# A minibinder on the surface of a CheW-like domain

The binder covers a largely hydrophobic surface of a bacterial CheW-like domain-containing protein, made up of a proline-rich loop, neighbouring strands and the end of a helix, with polar loops at the rim. The binder has 79 residues and meets this surface mainly through its first two helices and adjoining loops.

Target: MAQFHQFCTFFLDHFFLGLEVENVQEVIRYQSITRVPLAPPAVRGLINLRSQIVPAVDLRQFLELDQNVTKIPVETELDEDSEHLPLNVVVRTADEVISLLVDDVGEVLEISDNCFEKSPETLTGNARQLIRGAYKLTDQLLLILDTDKVVELTIFKPTLRN

Starting design: MKKISYSREFLYILIYSLEAFAEENGVTRKTFREFYLELIESANSLGFFDPDDDDYEDVQEAFQEFEELFQELLKKVPP

Structure prediction before any mutation:
Amino acid sequence: MAQFHQFCTFFLDHFFLGLEVENVQEVIRYQSITRVPLAPPAVRGLINLRSQIVPAVDLRQFLELDQNVTKIPVETELDEDSEHLPLNVVVRTADEVISLLVDDVGEVLEISDNCFEKSPETLTGNARQLIRGAYKLTDQLLLILDTDKVVELTIFKPTLRN
Amino acid sequence: MKKISYSREFLYILIYSLEAFAEENGVTRKTFREFYLELIESANSLGFFDPDDDDYEDVQEAFQEFEELFQELLKKVPP
Repeated sequence: MAQFHQFCTFFLDHFFLGLEVENVQEVIRYQSITRVPLAPPAVRGLINLRSQIVPAVDLRQFLELDQNVTKIPVETELDEDSEHLPLNVVVRTADEVISLLVDDVGEVLEISDNCFEKSPETLTGNARQLIRGAYKLTDQLLLILDTDKVVELTIFKPTLRN
Repeated sequence: MKKISYSREFLYILIYSLEAFAEENGVTRKTFREFYLELIESANSLGFFDPDDDDYEDVQEAFQEFEELFQELLKKVPP
């Protein structure tokens, strides 16, 4: 019997990303973020989620810088007019929980292992390490995040200098 | 379960922030102490120091270690 996996999908800028549903605790609307001054570059701050303290992680600059695209940083904290507030994809890792700040969520997709491919050659640096692989869909590429690498690179070994 | 959960990620974020500030130009011991207190207030605003929580003693121990790091870094900061 072919092995199928279900992915929670979401959008961050022009990226179409996915995580296995079993690693997603919940998807929730914008939550107030407690700032930590001079936090690691991808960490926007901390969220108290029903007595569970989780970091709010924004991967946008990690993905953008590694593709040689120069962009003005997105500052979600300064745009609190509420029209385009980020969503939280709350992700379980081994013993910990983080929140990924995303632009929007997609559908849950069920995809066969047979369609899995290695990461695109155009990914370099942090983006290459964050992406476990990809599924080529009809119109777009679904990039699968490695959640352990997300935590490692954004919190424990951050390399961005902003 | 109602206890406040903290993680090594949380502590590492505070440690990173404290170390980053200690490396800034023009840091004095006074401004470094003020920054440390700002990080403690961030943790307090999340409810980390609630004595009614089941893991209160573990949280206190973690922040004792953070304070010890602060005292070590303070010695490297100019008066």

All structures and binding outcomes here are computed, and none comes from an experiment. Each trial alters the working design, the best so far, and is compared with it.

## The helical face

In trial 1, changing Glu9 to Ala, early in the binder's first helix, is predicted to boost affinity greatly. The glutamate packs against the target's Ile155 and Phe156 but also lies close to its Glu96. Alanine still touches Glu96 and Ile155, and its backbone now hydrogen-bonds to Glu96. Relief of repulsion between like charges probably outweighs the loss of some N-terminal contacts. Ala9 enters the working design.

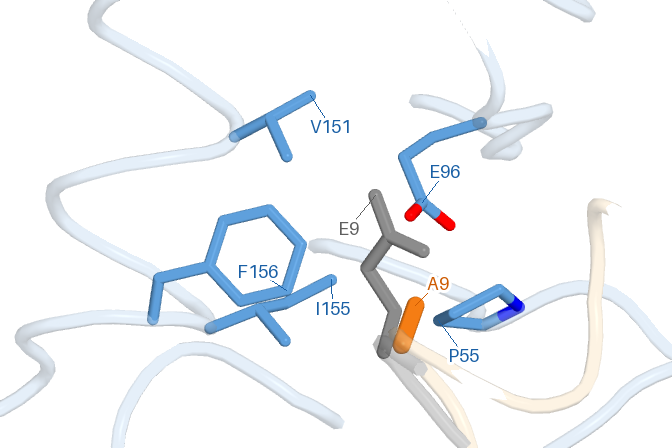
Glu9 to Ala near the target's Glu96, Ile155 and Phe156, with the old side chain gray, the new one orange and target residues blue. These views use one predicted model apiece and draw its polar contacts as dashes; only those that persist from model to model count as bonds in the text.

Trial 2, Phe35 to Trp in the second helix, probably leaves the binder holding the target much less tightly. Phenylalanine rests on the target's Pro37 and Leu38, whereas tryptophan reaches only Pro37, and the binder's Ile13, Leu39 and Leu46 each lose a contact. The larger ring seems to disturb the fit, and Phe35 stays.

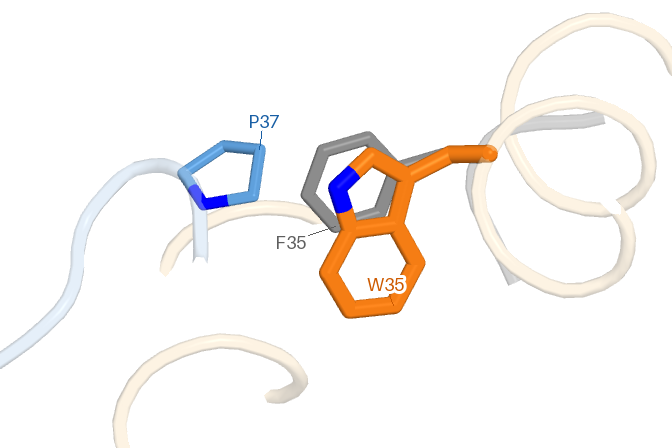
Phe35 to Trp beside the target's Pro37, with the old binder laid onto the new pose.

Modelling Ile13 to Val in trial 3 suggests better binding. Both side chains sit among the target's Val36, Val43 and Pro55, but valine trades Pro40 and Ile155 for Leu46. The binder's Ser7 also gains contacts with the target's Glu96 and Val97, so removing one carbon may let the helix settle more snugly. Val13 is carried forward.

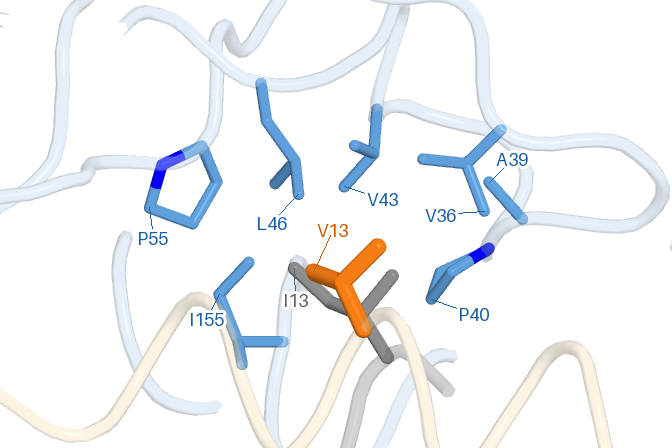
Ile13 to Val among the target's Val36, Pro40, Val43, Leu46, Pro55 and Ile155.

Trial 4 pairs Ser17 to Ala with Leu69 to Phe, and predicted affinity improves. Ser17, in the first helix, hydrogen-bonds to the backbone of the target's Pro37; alanine instead packs against its Leu38, a natural partner for a methyl group. Position 69, in the third helix, has no lasting target contact either way. The two changes cannot be credited separately, and both join the working design.

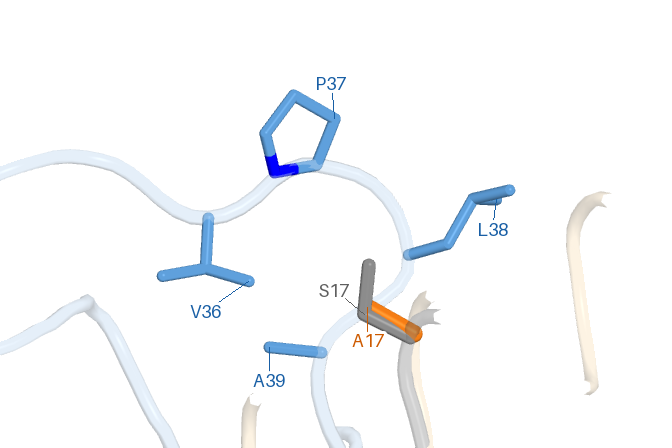
Ser17 to Ala beside the target's Val36, Pro37, Leu38 and Ala39.

Tyr12 to Asn, in trial 5, is expected to leave binding about as it is. Tyrosine lies against the target's Ile155 and Phe156, and asparagine keeps only Phe156. An aromatic ring appears dispensable here, but with nothing gained, Tyr12 remains.

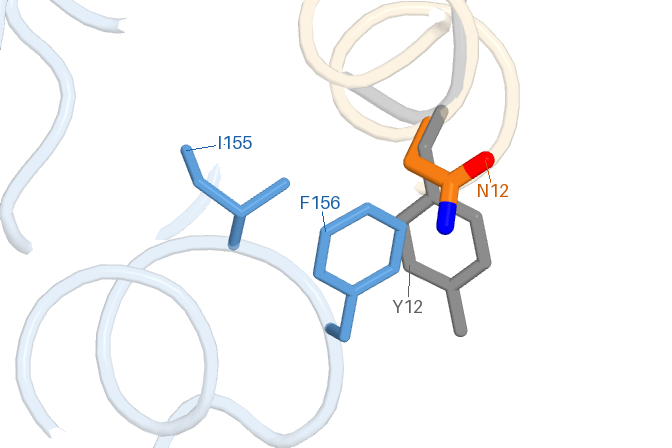
Tyr12 to Asn next to the target's Ile155 and Phe156.

## The N-terminal loop and first helix

With Ser5 to Tyr and Phe49 to Glu, the binder of trial 6 should bind less avidly than the working design. Neither loop position touches the target consistently, before or after. The binder's Leu46 gains contacts, but its Leu14 and Phe48 lose the target's Leu46, and Ser7 loses a backbone hydrogen bond to the target's Gln52. The effect looks indirect, and neither change is kept.

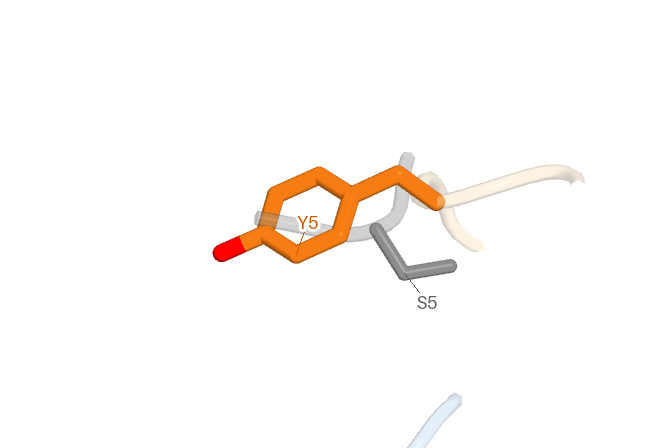
Ser5 to Tyr, with no target residue close enough to draw.

Incorporating Arg8 to Pro in trial 7 is predicted to reduce affinity sharply. Arg8, just before the first helix, hydrogen-bonds through its backbone to the target's Glu96. With proline, no reliable binding arrangement emerges. Proline lacks an amide hydrogen and restricts the backbone, either of which could spoil this junction. Arg8 is retained.

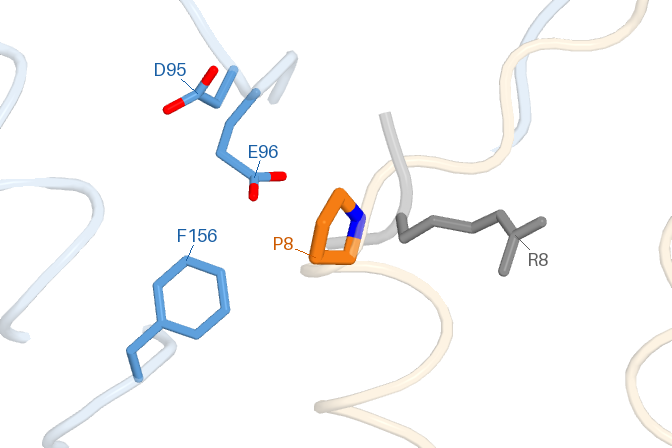
Arg8 to Pro near the target's Asp95, Glu96 and Phe156.

In trial 8, Ser7 to Asn probably loosens binding. This loop serine hydrogen-bonds to the target's Gln52, Glu96 and the backbone of Val97. Asparagine keeps Val97 and reaches the backbone of Ile53 but gives up the other two, and the salt bridge between the binder's Asp53 and the target's Arg50 disappears. The site seems tailored to a small hydroxyl, so serine stays.

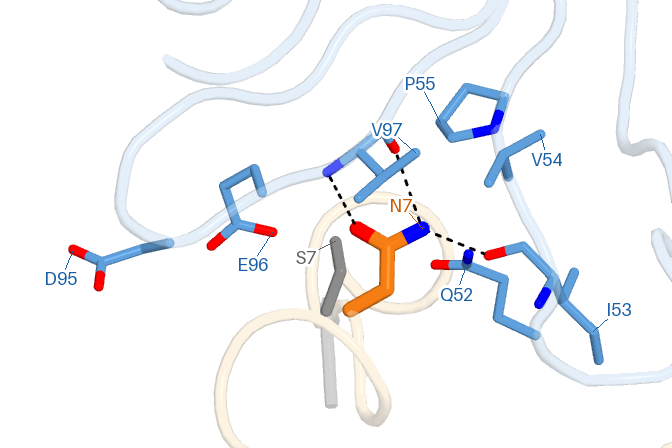
Ser7 to Asn among the target's Gln52, Ile53, Glu96 and Val97.

The calculation for trial 9, Glu19 to Leu in the first helix, suggests far poorer binding. The glutamate has no persistent target contact, yet the leucine variant cannot be placed on the target with confidence. The contacts do not explain this, and the change is dropped.

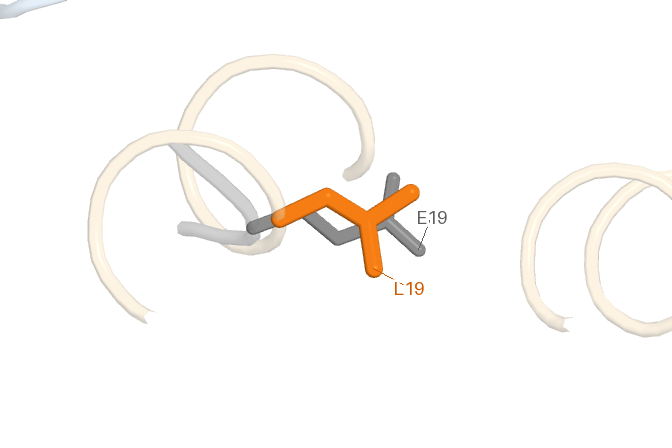
Glu19 to Leu, with no target residue near enough to show.

Trial 10 combines Ser5 to Tyr with Tyr12 to Asn, and predicted affinity is much reduced. Tyr5 now packs on the target's Gln52 and Val97, while Asn12 again touches only Phe156. The binder's Ser7 loses its bond to Gln52 and its packing on Glu96. Since Asn12 alone is neutral, suspicion falls on Tyr5 or on the combination. Neither is adopted.

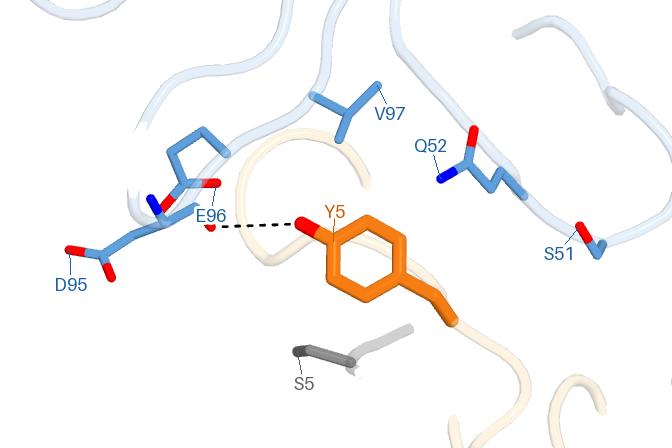
Ser5 to Tyr near the target's Gln52 and Val97, with the old binder laid onto the new pose.

Tyr6 to Leu, in trial 11, is expected to weaken binding. Tyrosine packs on the target's Gln52 and hydrogen-bonds to the backbone of its Ile53. Leucine, with no polar group, merely grazes Gln52, and neighbouring Ser7 loses its bond to that residue. Tyr6 apparently helps anchor the loop, and it stays.

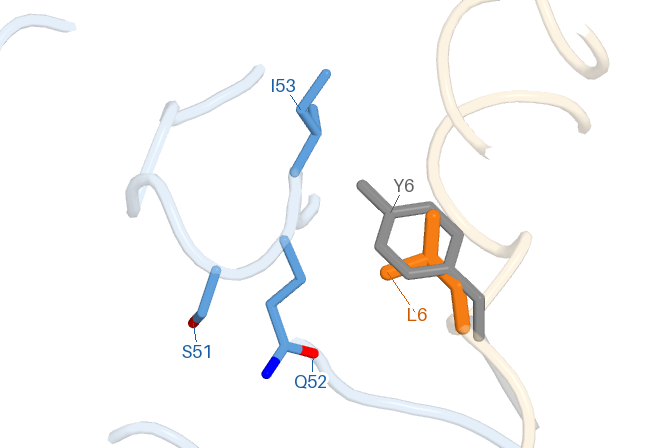
Tyr6 to Leu beside the target's Ser51, Gln52 and Ile53.

With Ser7 to Tyr in trial 12, the binder should bind far less avidly than the working design. A hydrogen bond to the backbone of the target's Ser51 replaces all of serine's contacts, and the binder's Arg8 loses its bond to the target's Glu96. The ring is probably too large for this spot and is discarded.

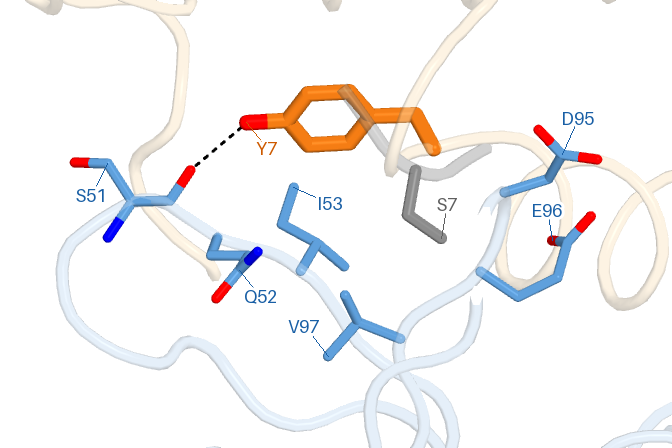
Ser7 to Tyr near the target's Ser51, Gln52, Glu96 and Val97.

## The strand surface and its rim

Incorporating Phe10 to Arg in trial 13 is predicted to lower affinity greatly. From the first helix, phenylalanine covers the target's Leu46, Ile53 and Pro55. Arginine keeps only Ile53, the binder shifts, and its Tyr6 and Ser7 lose contacts. A flexible, charged chain presumably suits this greasy patch poorly, so Phe10 remains.

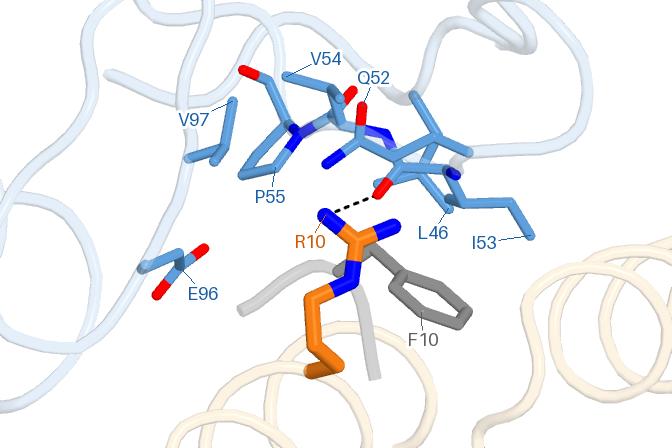
Phe10 to Arg near the target's Leu46, Ile53 and Pro55.

Trial 14, Phe10 to Thr, probably leaves binding much weaker. Where the ring spans that same patch, the threonine variant finds no dependable position on the target. Threonine is uncharged, so the two substitutions together point to a need for hydrophobic bulk. The working design is unchanged.

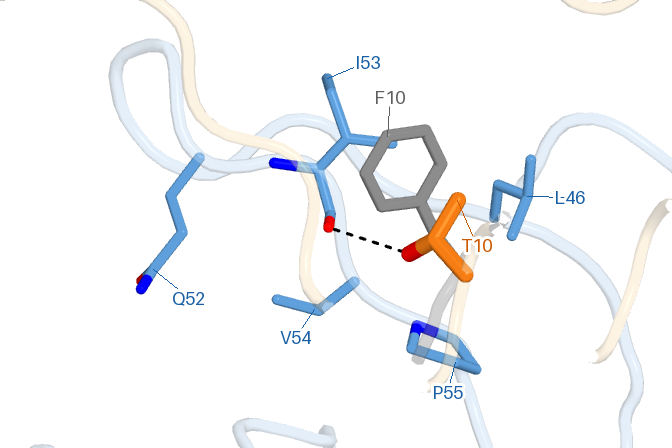
Phe10 to Thr near the target's Leu46, Ile53 and Pro55.

Modelling Val59 to Ile in trial 15 suggests poorer binding. Valine, in the third helix, packs against the target's Ile53, which isoleucine only brushes despite being larger. The binder's Ser7, Tyr12 and Asp53 also lose contacts, hinting that the extra carbon unsettles the fit. Val59 is kept.

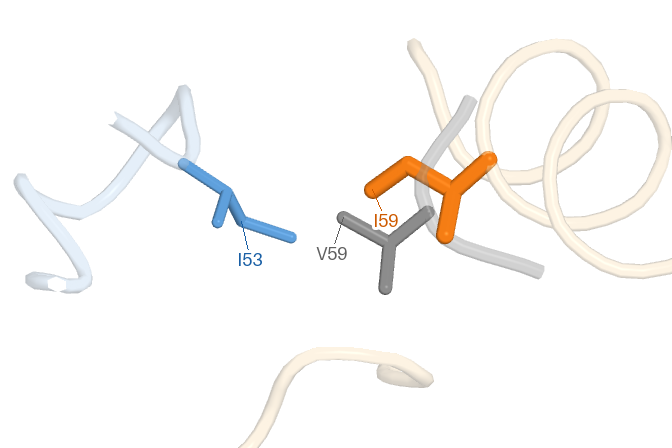
Val59 to Ile beside the target's Ile53.

After Ser7 to Asp in trial 16, predicted affinity is reduced. Aspartate holds none of serine's contacts with the target's Gln52, Glu96 and Val97, and the salt bridge to its Arg50 is lost too. Repulsion from Glu96 may contribute, although the uncharged replacements suggest that size also matters. Ser7 stays.

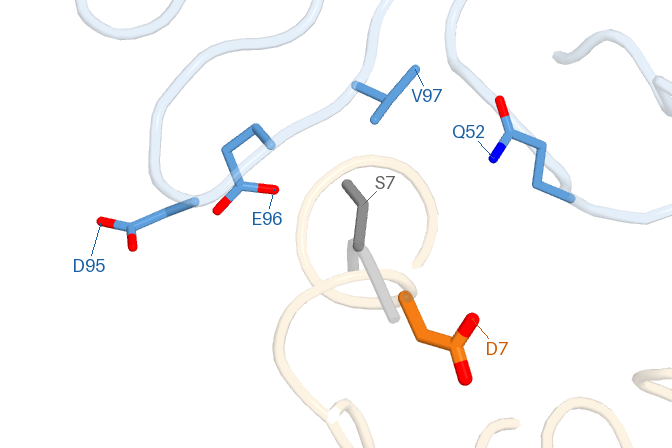
Ser7 to Asp near the target's Gln52, Asp95, Glu96 and Val97.

Trial 17, Asp52 to Thr in a loop with Asp58 to Ala in the third helix, is expected to weaken binding severely. Neither position contacts the target steadily in either form. The binder's Phe35 and Leu46 gain packing, while its Ser7 and Gly47 lose backbone hydrogen bonds to the target's Gln52 and Asn48. The aspartates might support the binder's local shape, but the contacts leave the cause open. Both are retained.

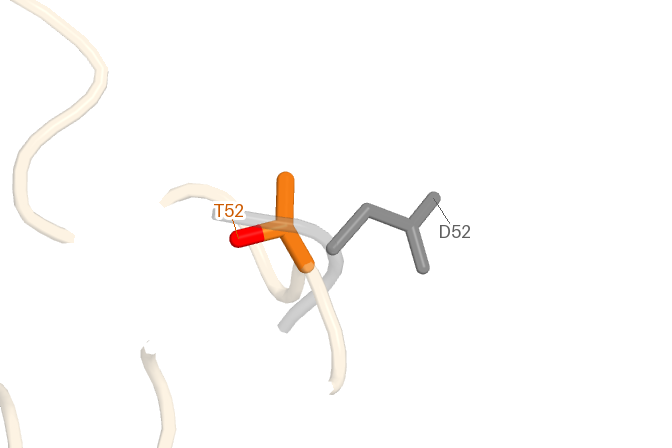
Asp52 to Thr, with the old binder laid onto the new pose and no target residue close enough to draw.

## What this target wants

The best design is that of trial 4, carrying Glu9 to Ala, Ile13 to Val, Ser17 to Ala and Leu69 to Phe. It is predicted to bind far better than the start, with a confidently modelled interface.

Final design: MKKISYSRAFLYVLIYALEAFAEENGVTRKTFREFYLELIESANSLGFFDPDDDDYEDVQEAFQEFEEFFQELLKKVPP

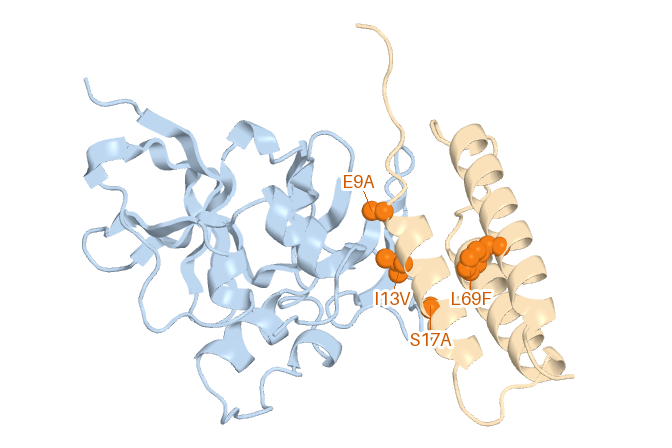
The whole final complex, with the target pale blue, the binder pale orange and side chains that differ from the start as orange spheres.

The predictions favor a closely fitted hydrophobic centre. The binder's Phe10 supplies a large ring over the target's Leu46, Ile53 and Pro55, while positions 13 and 59 prefer valine to isoleucine, and position 35 prefers phenylalanine to tryptophan. Alanine at 17 fits against the target's Leu38, though it appears only together with Phe69. Position 12 tolerates a smaller polar residue.

At the rim, the predictions favor the hydrogen bonds made by the binder's Tyr6, small Ser7 and Arg8 backbone, with a small, uncharged residue at 9. The binder's Asp53 pairs with the target's Arg50 on the same rim. They argue against acids facing the target's Glu96, bulk at 7 and proline at 8. They also call for caution at positions without target contacts, since replacing Glu19, or Asp52 and Asp58 together, carries a large computed cost.